Side-chain swaps in a minibinder against glutathione S-transferase

The target was a glutathione S-transferase from the Terrabacteria group, or possibly one domain of it.

Target sequence: MGEEKTIYHIVSNNLWIKSLEQGEYRGDTLDTEGFIHFSLVNQVLATANRHYHGVKGLVLLQVNTERLSSELKYEAAPWGESFPHLYGALNLDAVTCVFDFIPDANGDFVKLPF

Starting binder sequence: SEARRILRRFLAEIRENGASLETVRELLRELRKYEDDEDYLSVAIIVSNIYLKVAREEAEEAAAQ

Co-folded model of the target and the binder:
């Protein structure tokens, strides 16, 4: 689990573009929760359907954990599954690719964009 | 579309002159004027990936000095 080289983050295109203009990504939870939420590859679709069902205009950030400058912790959700949490801003040079991330006609995320 | 025309102009410019983070940020600001364009999201993603490539190149150049 702590050996994964690649983790993923779902975010609106608007917030992502604003973050590029600012030169770092803080997301919308860093100041309120203390960390940025990430997903392993096999957690992306379930996370999307749990929190973003039917939401359009999203992108998926692909991130190399070996390039992160902030502390990454793997912490359990209430149902016992562990998720990567980044305790600090996401340095942009750790982001390796950006994909559009689009639900199907029913609002379900059924396929990864890559 | 306007978003795609802006992108094509920018790609021609960087082929001639190269890119910097400053010029990509200027492109992003111009592009946001067309947030309602049907191609906006696809173009924004392309520009995002250009930004990330330039950012990595600048970081690697700084480390190599």
């Amino acid at each position: 689990m702590g050996e994964e080289k690649t983790i993923y983050h779902i975010v609106s295109n608007n917030l992502w573009i604003k973050s590029l203009e600012q030169g770092e990504y803080r997301g919308d939870t860093l100041d309120t929760e203390g960390f940025i939420h990430f997903s392993l590859v096999n957690q992306v679709l379930a996370t999307a359907n749990r929190h973003y069902h039917g939401v359009k205009g999203l992108v998926l950030l692909q991130v190399n954990t070996e390039r992160l400058s902030s502390e990454l912790k793997y912490e359990a959700a209430p149902w016992g599954e562990s998720f990567p949490h980044l305790y600090g801003a996401l340095n942009l040079d750790a982001v390796t690719c950006v994909f559009d991330f689009i639900p199907d006609a029913n609002g379900d995320f059924v396929k990864l964009p890559f | 579309s306007e978003a795609r025309r802006i992108l094509r102009r920018f790609l021609a410019e960087i082929r001639e002159n190269g890119a910097s983070l400053e010029t990509v940020r200027e492109l992003l600001r111009e592009l946001r004027k067309y947030e309602d364009d049907e191609d906006y999201l696809s173009v924004a993603i392309i520009v995002s990936n250009i930004y990330l490539k330039v950012a990595r190149e600048e970081a690697e150049e700084a480390a190599a000095q």

All structures and effects described here came from computation, and none was measured by experiment.

1. The first variant changed leucine 52 to phenylalanine in the binder's third helix, where the leucine lay against the target's Trp16 and Val95. With this swap, binding was expected to fall far below that of the starting design, which remained the current lead. The variant could not be placed reliably on the target, so its contacts are unknown. A rigid aromatic ring may have been too large for the space.

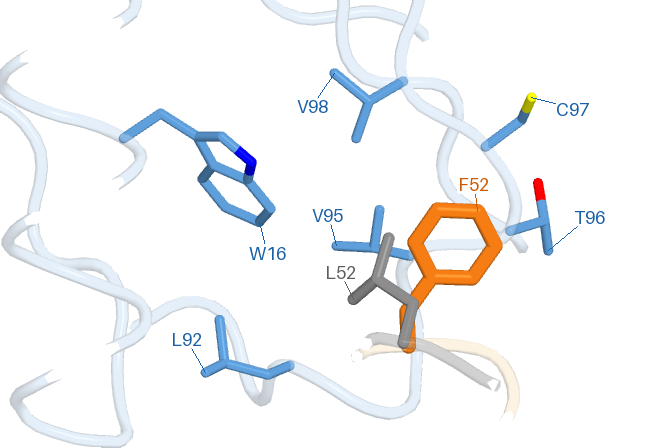
Leucine 52 to phenylalanine near the target's Trp16 and Val95, with the old side chain in gray, the new one in orange and target residues in blue. These views use one predicted model apiece and draw its polar contacts as dashes; only those that persist from model to model count as bonds in the text.

2. This variant combined arginine 32 to glutamate with leucine 41 to phenylalanine. In the second helix, Arg32 had touched the target's Ile17 and formed a salt bridge with its Glu21; in the third, Leu41 had met the target's Asn13. In the presence of both swaps, predicted binding was diminished, and they were dropped. Phe41 reached the target's Gly57, Val59 and Asp100 as well as Asn13, but Glu32 put a negative charge beside Glu21. Trading attraction for repulsion is a plausible cause, although neither swap was tested alone.

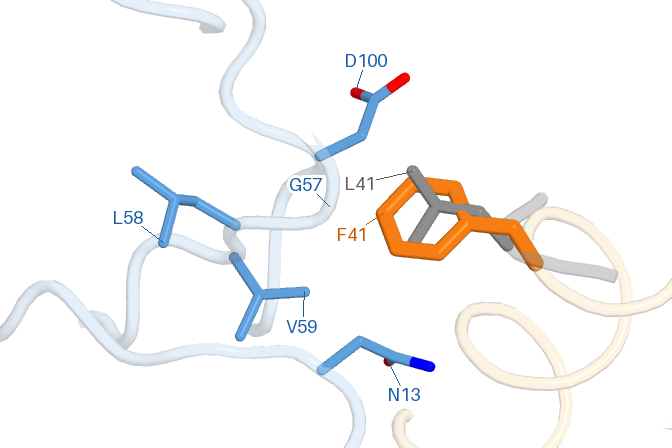
Leucine 41 to phenylalanine, with the target's Asn13, Gly57, Val59 and Asp100.

3. Next came lysine 33 to leucine and isoleucine 45 to valine. Lys33 had no lasting contact with the target, while Ile45 rested on its Val59 and Asp100. With the pair in place, the binder was predicted to outperform the current lead, and both swaps were carried forward. Leu33 also stayed clear of the target, and Val45 lay against the target's Phe99 and Asp100. The binder's Leu41 gained contact with the target's Asp100 and Ile102, and its Asn49 with Val98. The third helix may have settled more closely along this strand, but the gain cannot be assigned to either swap.

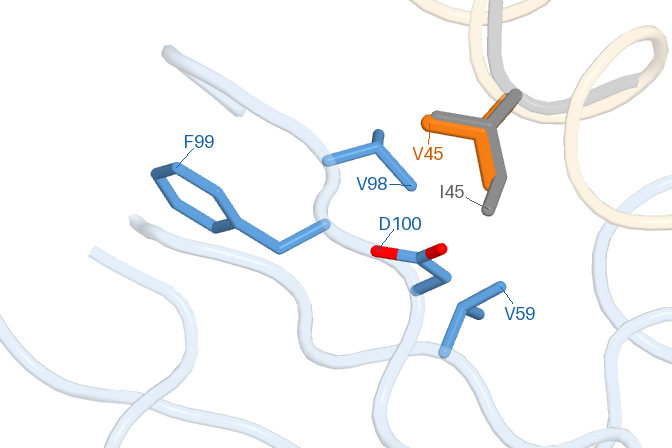
Isoleucine 45 to valine, with the target's Val59, Phe99 and Asp100.

4. The swap of alanine 44 to threonine altered a third-helix residue that touched the target's Ile17. Under this change, computed affinity moved upward, and the variant became the current lead. Thr44 kept that contact and added a hydrogen bond to the target's Asn13, though the binder's Arg32 drew away from Ile17. Threonine carries both a methyl and a hydroxyl group, which probably suited a spot between a nonpolar and a polar neighbor.

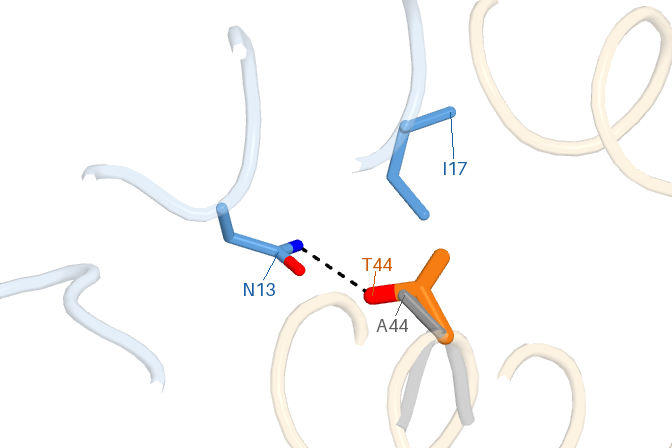
Alanine 44 to threonine, with the target's Asn13 and Ile17.

5. This variant changed leucine 41 to methionine. In the current lead, the leucine touched the target's Asn13, Gly57, Asp100 and Ile102. Binding was expected to stay about level, so leucine was retained. Met41 held on to Asn13 and Gly57 and met the target's Leu58 in place of Asp100 and Ile102. The flexible chain seems to have exchanged one set of contacts for another of similar value.

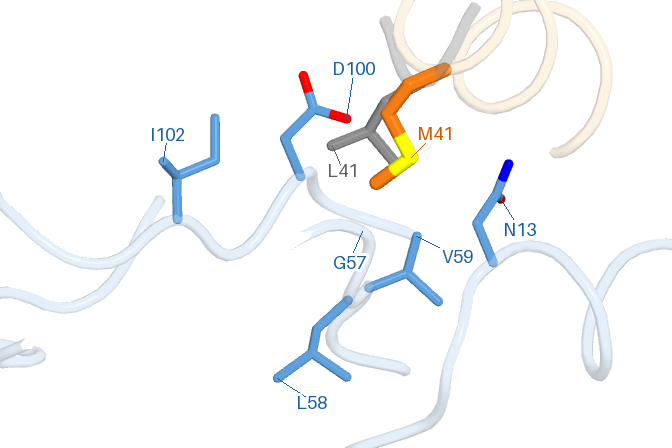
Leucine 41 to methionine, with the target's Asn13, Gly57, Leu58, Asp100 and Ile102.

6. The following swap was serine 42 to alanine, at a third-helix position with no persistent target contact. In its presence, modelled binding appeared unaffected, and the current lead stood. Ala42 did not engage the target either. Alanine generally favors a helix more than serine does, but no benefit from that was evident here.

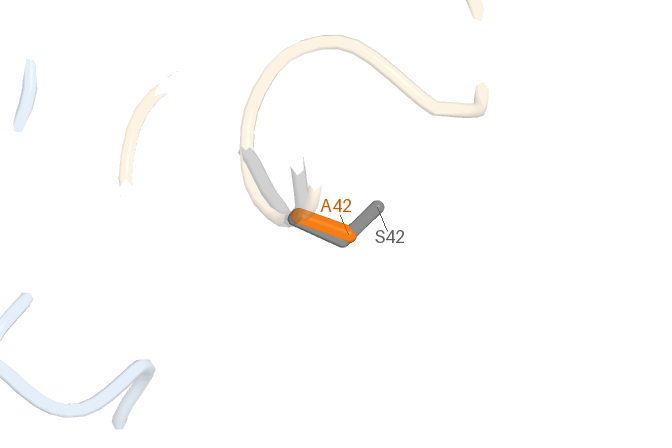
Serine 42 to alanine, with no target residue near enough to be drawn.

7. This variant changed threonine 44 to glutamate, replacing the residue that hydrogen-bonded to the target's Asn13 and touched its Ile17. With glutamate in place, the binder was predicted to underperform the current lead by a wide margin, and threonine stayed. Glu44 still touched Ile17, but the hydrogen bond was gone, and the binder's Asn49 no longer nestled against the target's Val98. New hydrogen bonds from the binder's Arg25 and Arg56 to the target backbone did not compensate. Since alanine had also lacked the bond to Asn13, the size of the loss suggests an added cost for crowding a long, charged chain against Ile17.

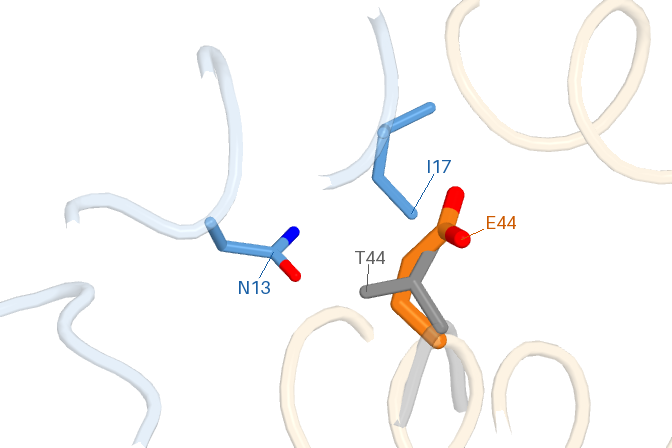
Threonine 44 to glutamate, with the target's Asn13 and Ile17.

8. Here arginine 25 to glycine was paired with tyrosine 51 to arginine. Arg25, in the second helix, only grazed the target's Leu20 and Glu21; Tyr51, in the third, leaned on Leu20 and hydrogen-bonded to its backbone. Under these swaps, predicted affinity hardly moved, and neither was adopted. Arg51 reproduced both interactions, presumably because it too is a long side chain ending in a hydrogen-bond donor. Gly25 made no lasting contact, and the binder's Leu28 lost touch with the target's Ile17 and Leu20. The level result could conceal opposing effects.

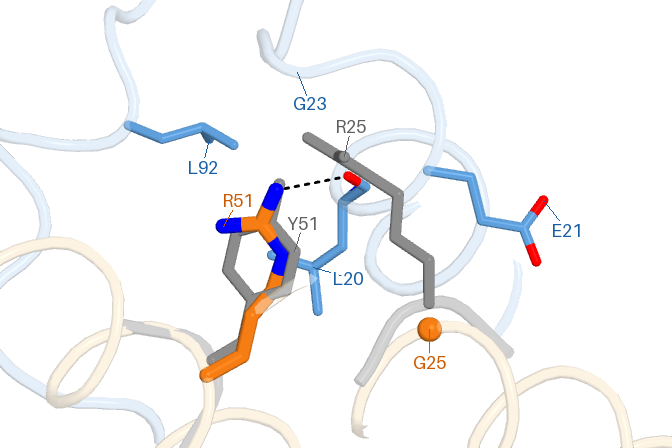
Tyrosine 51 to arginine and arginine 25 to glycine, with the target's Leu20, Glu21 and Gly23.

9. The next swap was valine 45 to threonine, where the valine lay along the target's Val98, Phe99 and Asp100. For this variant, binding was expected to remain near that of the current lead, which was kept. The similarly shaped Thr45 preserved those contacts and hydrogen-bonded to Asp100, while the binder's Arg25 bonded to the backbone of the target's Leu20. The new bond at position 45 may only have repaid the cost of taking polar groups out of water.

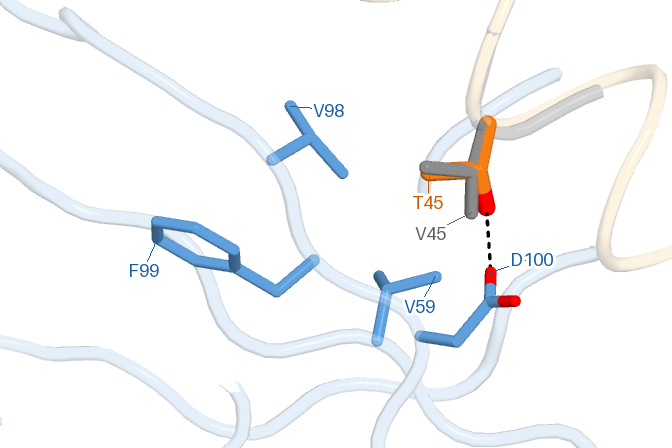
Valine 45 to threonine, with the target's Val98, Phe99 and Asp100.

10. This variant changed leucine 52 to arginine, at a point where the leucine rested against the target's Val95. In the presence of arginine, predicted binding was sharply diminished, and the swap was discarded. Arg52 touched the target's Val95, Thr96 and Cys97 and hydrogen-bonded to the backbone of Val95 and Thr96. These added contacts do not explain the loss. Taken with the phenylalanine variant, the result suggests that this largely nonpolar site had little room for a big side chain, and a partly buried charge may have added to the cost.

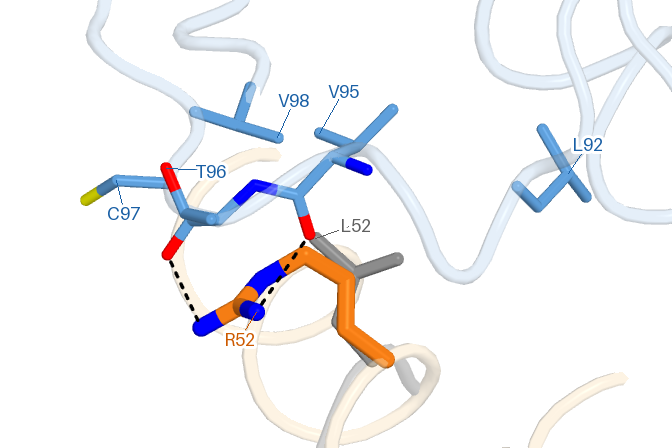
Leucine 52 to arginine, with the target's Val95, Thr96 and Cys97.

11. The swap of valine 45 to tyrosine returned to the residue facing the target's Val98, Phe99 and Asp100. With tyrosine in place, the binder was predicted to fall well short of the current lead, so valine remained. Tyr45 touched the same stretch, but the binder's Leu41 lost contact with the target's Asp100 and Ile102. The bulky ring probably propped this part of the helix away from the target.

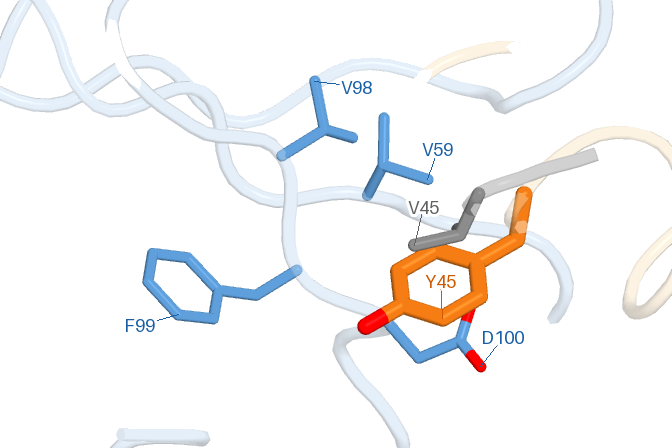
Valine 45 to tyrosine, with the target's Val59, Val98, Phe99 and Asp100.

12. This variant changed leucine 52 to valine, again replacing the leucine beside the target's Val95. Under this swap, computed affinity rose, and the variant became the current lead. Val52 touched the target's Trp16 as well as Val95. Farther along the helix, the binder's Ala55 and Ala59 met the target's Asp93, and its Glu60 formed a salt bridge with the target's Arg67, although Leu41 of the binder lost contact with Ile102. A shorter side chain likely let the end of the helix draw closer, which would also fit the losses with phenylalanine and arginine.

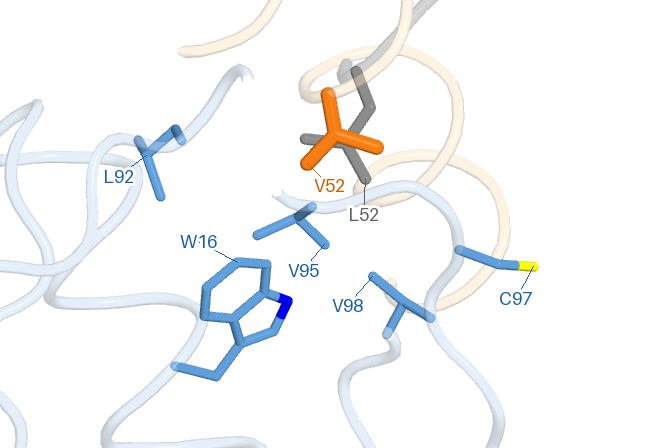
Leucine 52 to valine, with the target's Trp16, Leu92 and Val95.

13. Next was tyrosine 40 to leucine, early in the third helix, where the tyrosine only brushed the target's Asn13, Asn14 and Ile17. With this swap, binding was expected to decrease steeply, and tyrosine was kept. Leu40 skimmed Asn13 alone, and the binder's Val52 lost the target's Trp16. Meanwhile its Arg32 gained contact with the target's Ile17 and Glu21, and its Leu41 with Ile102. These mixed shifts do not account for so large a drop. The ring may have helped hold the binder's own helices in position.

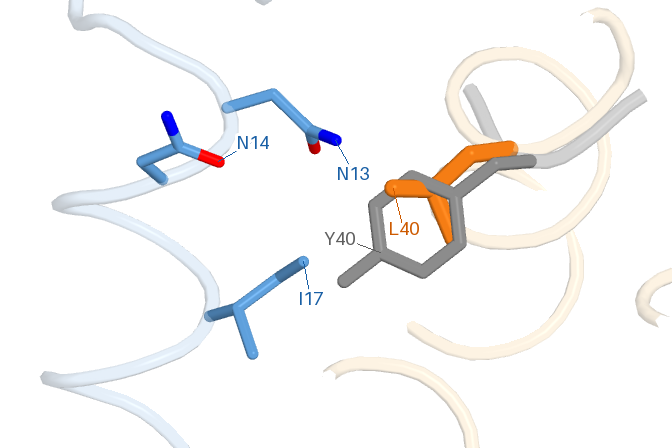
Tyrosine 40 to leucine, with the target's Asn13, Asn14 and Ile17.

14. This variant joined leucine 28 to isoleucine with leucine 41 to arginine. Leu28, in the second helix, had covered the target's Ile17 and Leu20, and Leu41 had touched its Asn13 and Asp100. In the presence of both, modelled binding appeared essentially unchanged, and neither was carried forward. Ile28 kept only Leu20, while Arg41 touched the target's Asn13 and Gly57 and formed a salt bridge with Asp100. The binder's Arg29 paired with the target's Glu21 and its Arg32 met Ile17, but its Val45 lost Phe99. Gains in charge pairing may have offset losses in nonpolar contact.

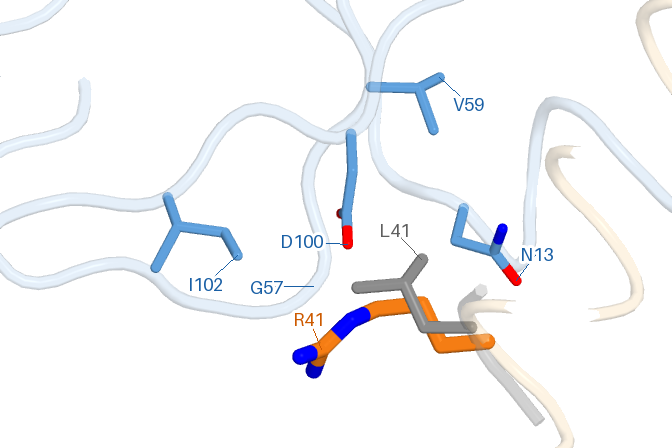
Leucine 41 to arginine, with the target's Asn13, Gly57 and Asp100.

15. The swap of alanine 55 to aspartate altered a third-helix residue lying against the target's Asp93. With aspartate in place, the binder was predicted to underperform the current lead, and alanine stayed. Asp55 hydrogen-bonded to the backbone of Asp93, and the binder's Leu41 regained the target's Ile102. However, the two aspartates now sat close together, and their repulsion probably outweighed those gains.

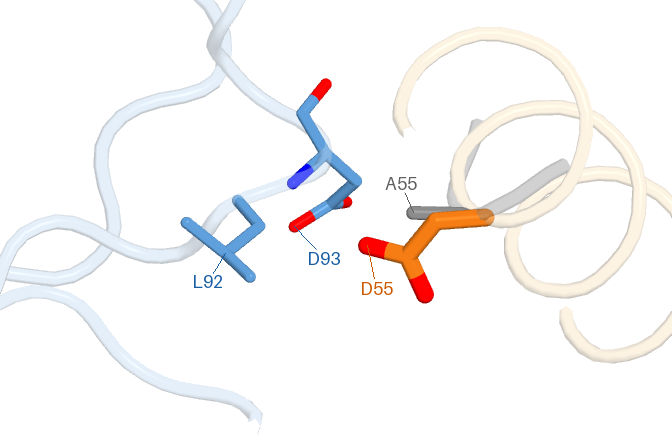
Alanine 55 to aspartate, with the target's Leu92 and Asp93.

16. This variant combined leucine 41 to methionine with serine 42 to alanine. Leu41 had touched the target's Asn13 and Asp100, and Ser42 had no regular partner on the target. Under the pair, predicted affinity stayed about where it was, as did the current lead. Met41 kept both contacts and added the target's Gly57, Ala42 remained out of contact, and the binder's Val45 lost the target's Phe99. Two swaps that had been neutral separately thus appeared neutral together.

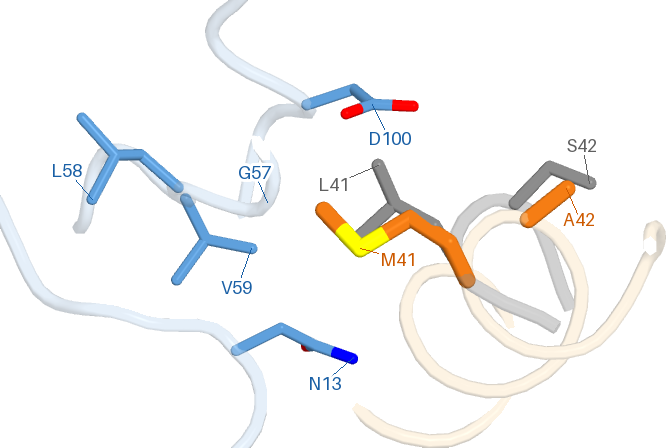
Leucine 41 to methionine and serine 42 to alanine, with the target's Asn13, Gly57 and Asp100.

17. The swap of valine 45 to isoleucine restored the starting residue where valine touched the target's Phe99 and Asp100. Binding was expected to stay level with the current lead, and valine was retained. Ile45 met the target's Val59 and Asp100, as it had originally, and the binder's Leu41 lost Asp100. The site apparently accepted either branched side chain, which is further reason not to credit valine alone for the gain in variant 3.

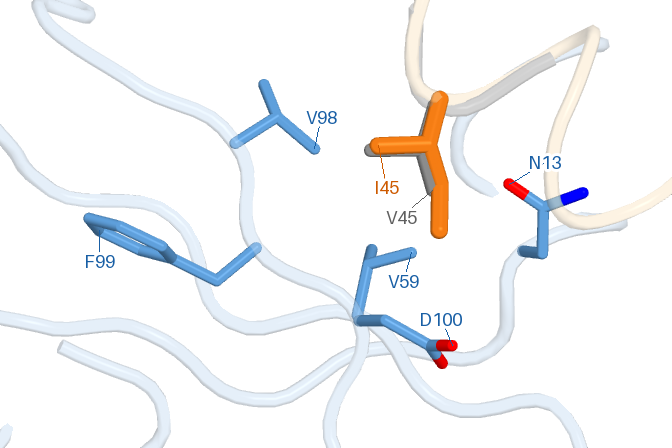
Valine 45 to isoleucine, with the target's Val59, Phe99 and Asp100.

18. This variant changed serine 48 to alanine in the middle of the third helix. The serine had hydrogen-bonded to the target's Trp16 and sat against both Trp16 and Val98. In the presence of alanine, predicted binding appeared unaffected, and serine was kept. Ala48 lost the hydrogen bond but still touched both residues, and the binder's Val45 gained contact with the target's Val98. A compact fit may have mattered more here than the hydroxyl group.

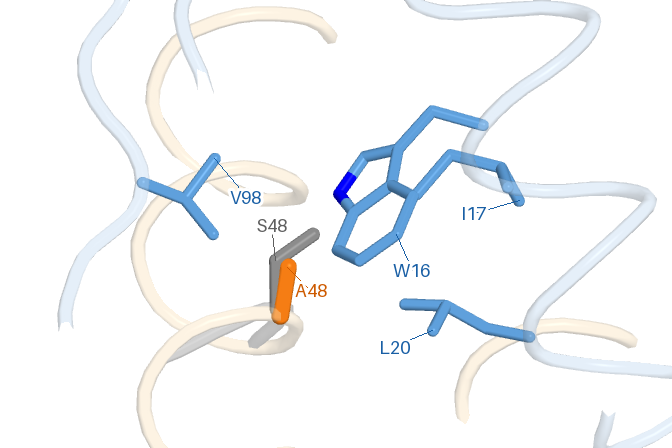
Serine 48 to alanine, with the target's Trp16 and Val98.

The best design overall was variant 12, which carried lysine 33 to leucine, alanine 44 to threonine, isoleucine 45 to valine and leucine 52 to valine. It was predicted to bind far better than the starting design, with a confidently modelled interface.

Final binder sequence: SEARRILRRFLAEIRENGASLETVRELLRELRLYEDDEDYLSVTVIVSNIYVKVAREEAEEAAAQ

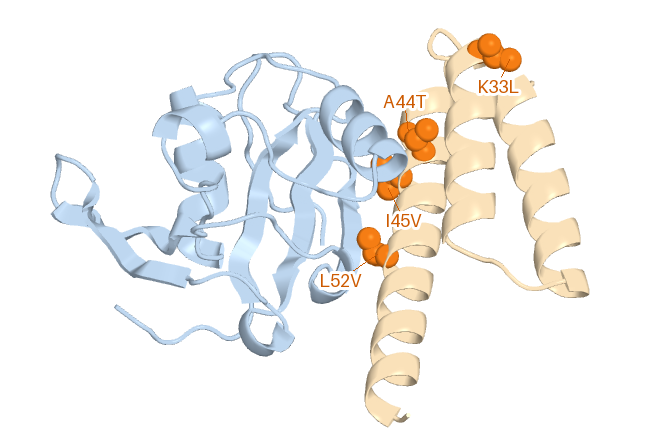
The whole final complex, with the target in pale blue, the binder in pale orange and the side chains that differ from the start as orange spheres.

For this target, the predictions favored a third helix lined with compact side chains. Binder position 52, against the target's Trp16 and Val95, did best with valine and poorly with phenylalanine or arginine. Position 44 favored threonine, which could both touch the target's Ile17 and hydrogen-bond to its Asn13, and disfavored glutamate. Position 45, by the target's Phe99 and Asp100, accepted valine, isoleucine or threonine but not tyrosine. Serine and alanine served equally at position 48, beside the target's Trp16 and Val98.

Around this core, the binder's Asn49 and Tyr51 hydrogen-bonded to the target backbone at Val98 and Leu20, respectively, and its Leu28 covered the target's Ile17 and Leu20. Position 41 was comparatively tolerant, while the predictions favored keeping Tyr40 despite its faint contacts. At the edges, the favored design paired opposite charges, the binder's Arg32 with the target's Glu21 and the binder's Glu60 with the target's Arg67. The predictions argued against an acidic residue facing the target's Asp93 and probably its Glu21, and against enlarging a central side chain merely to add contacts.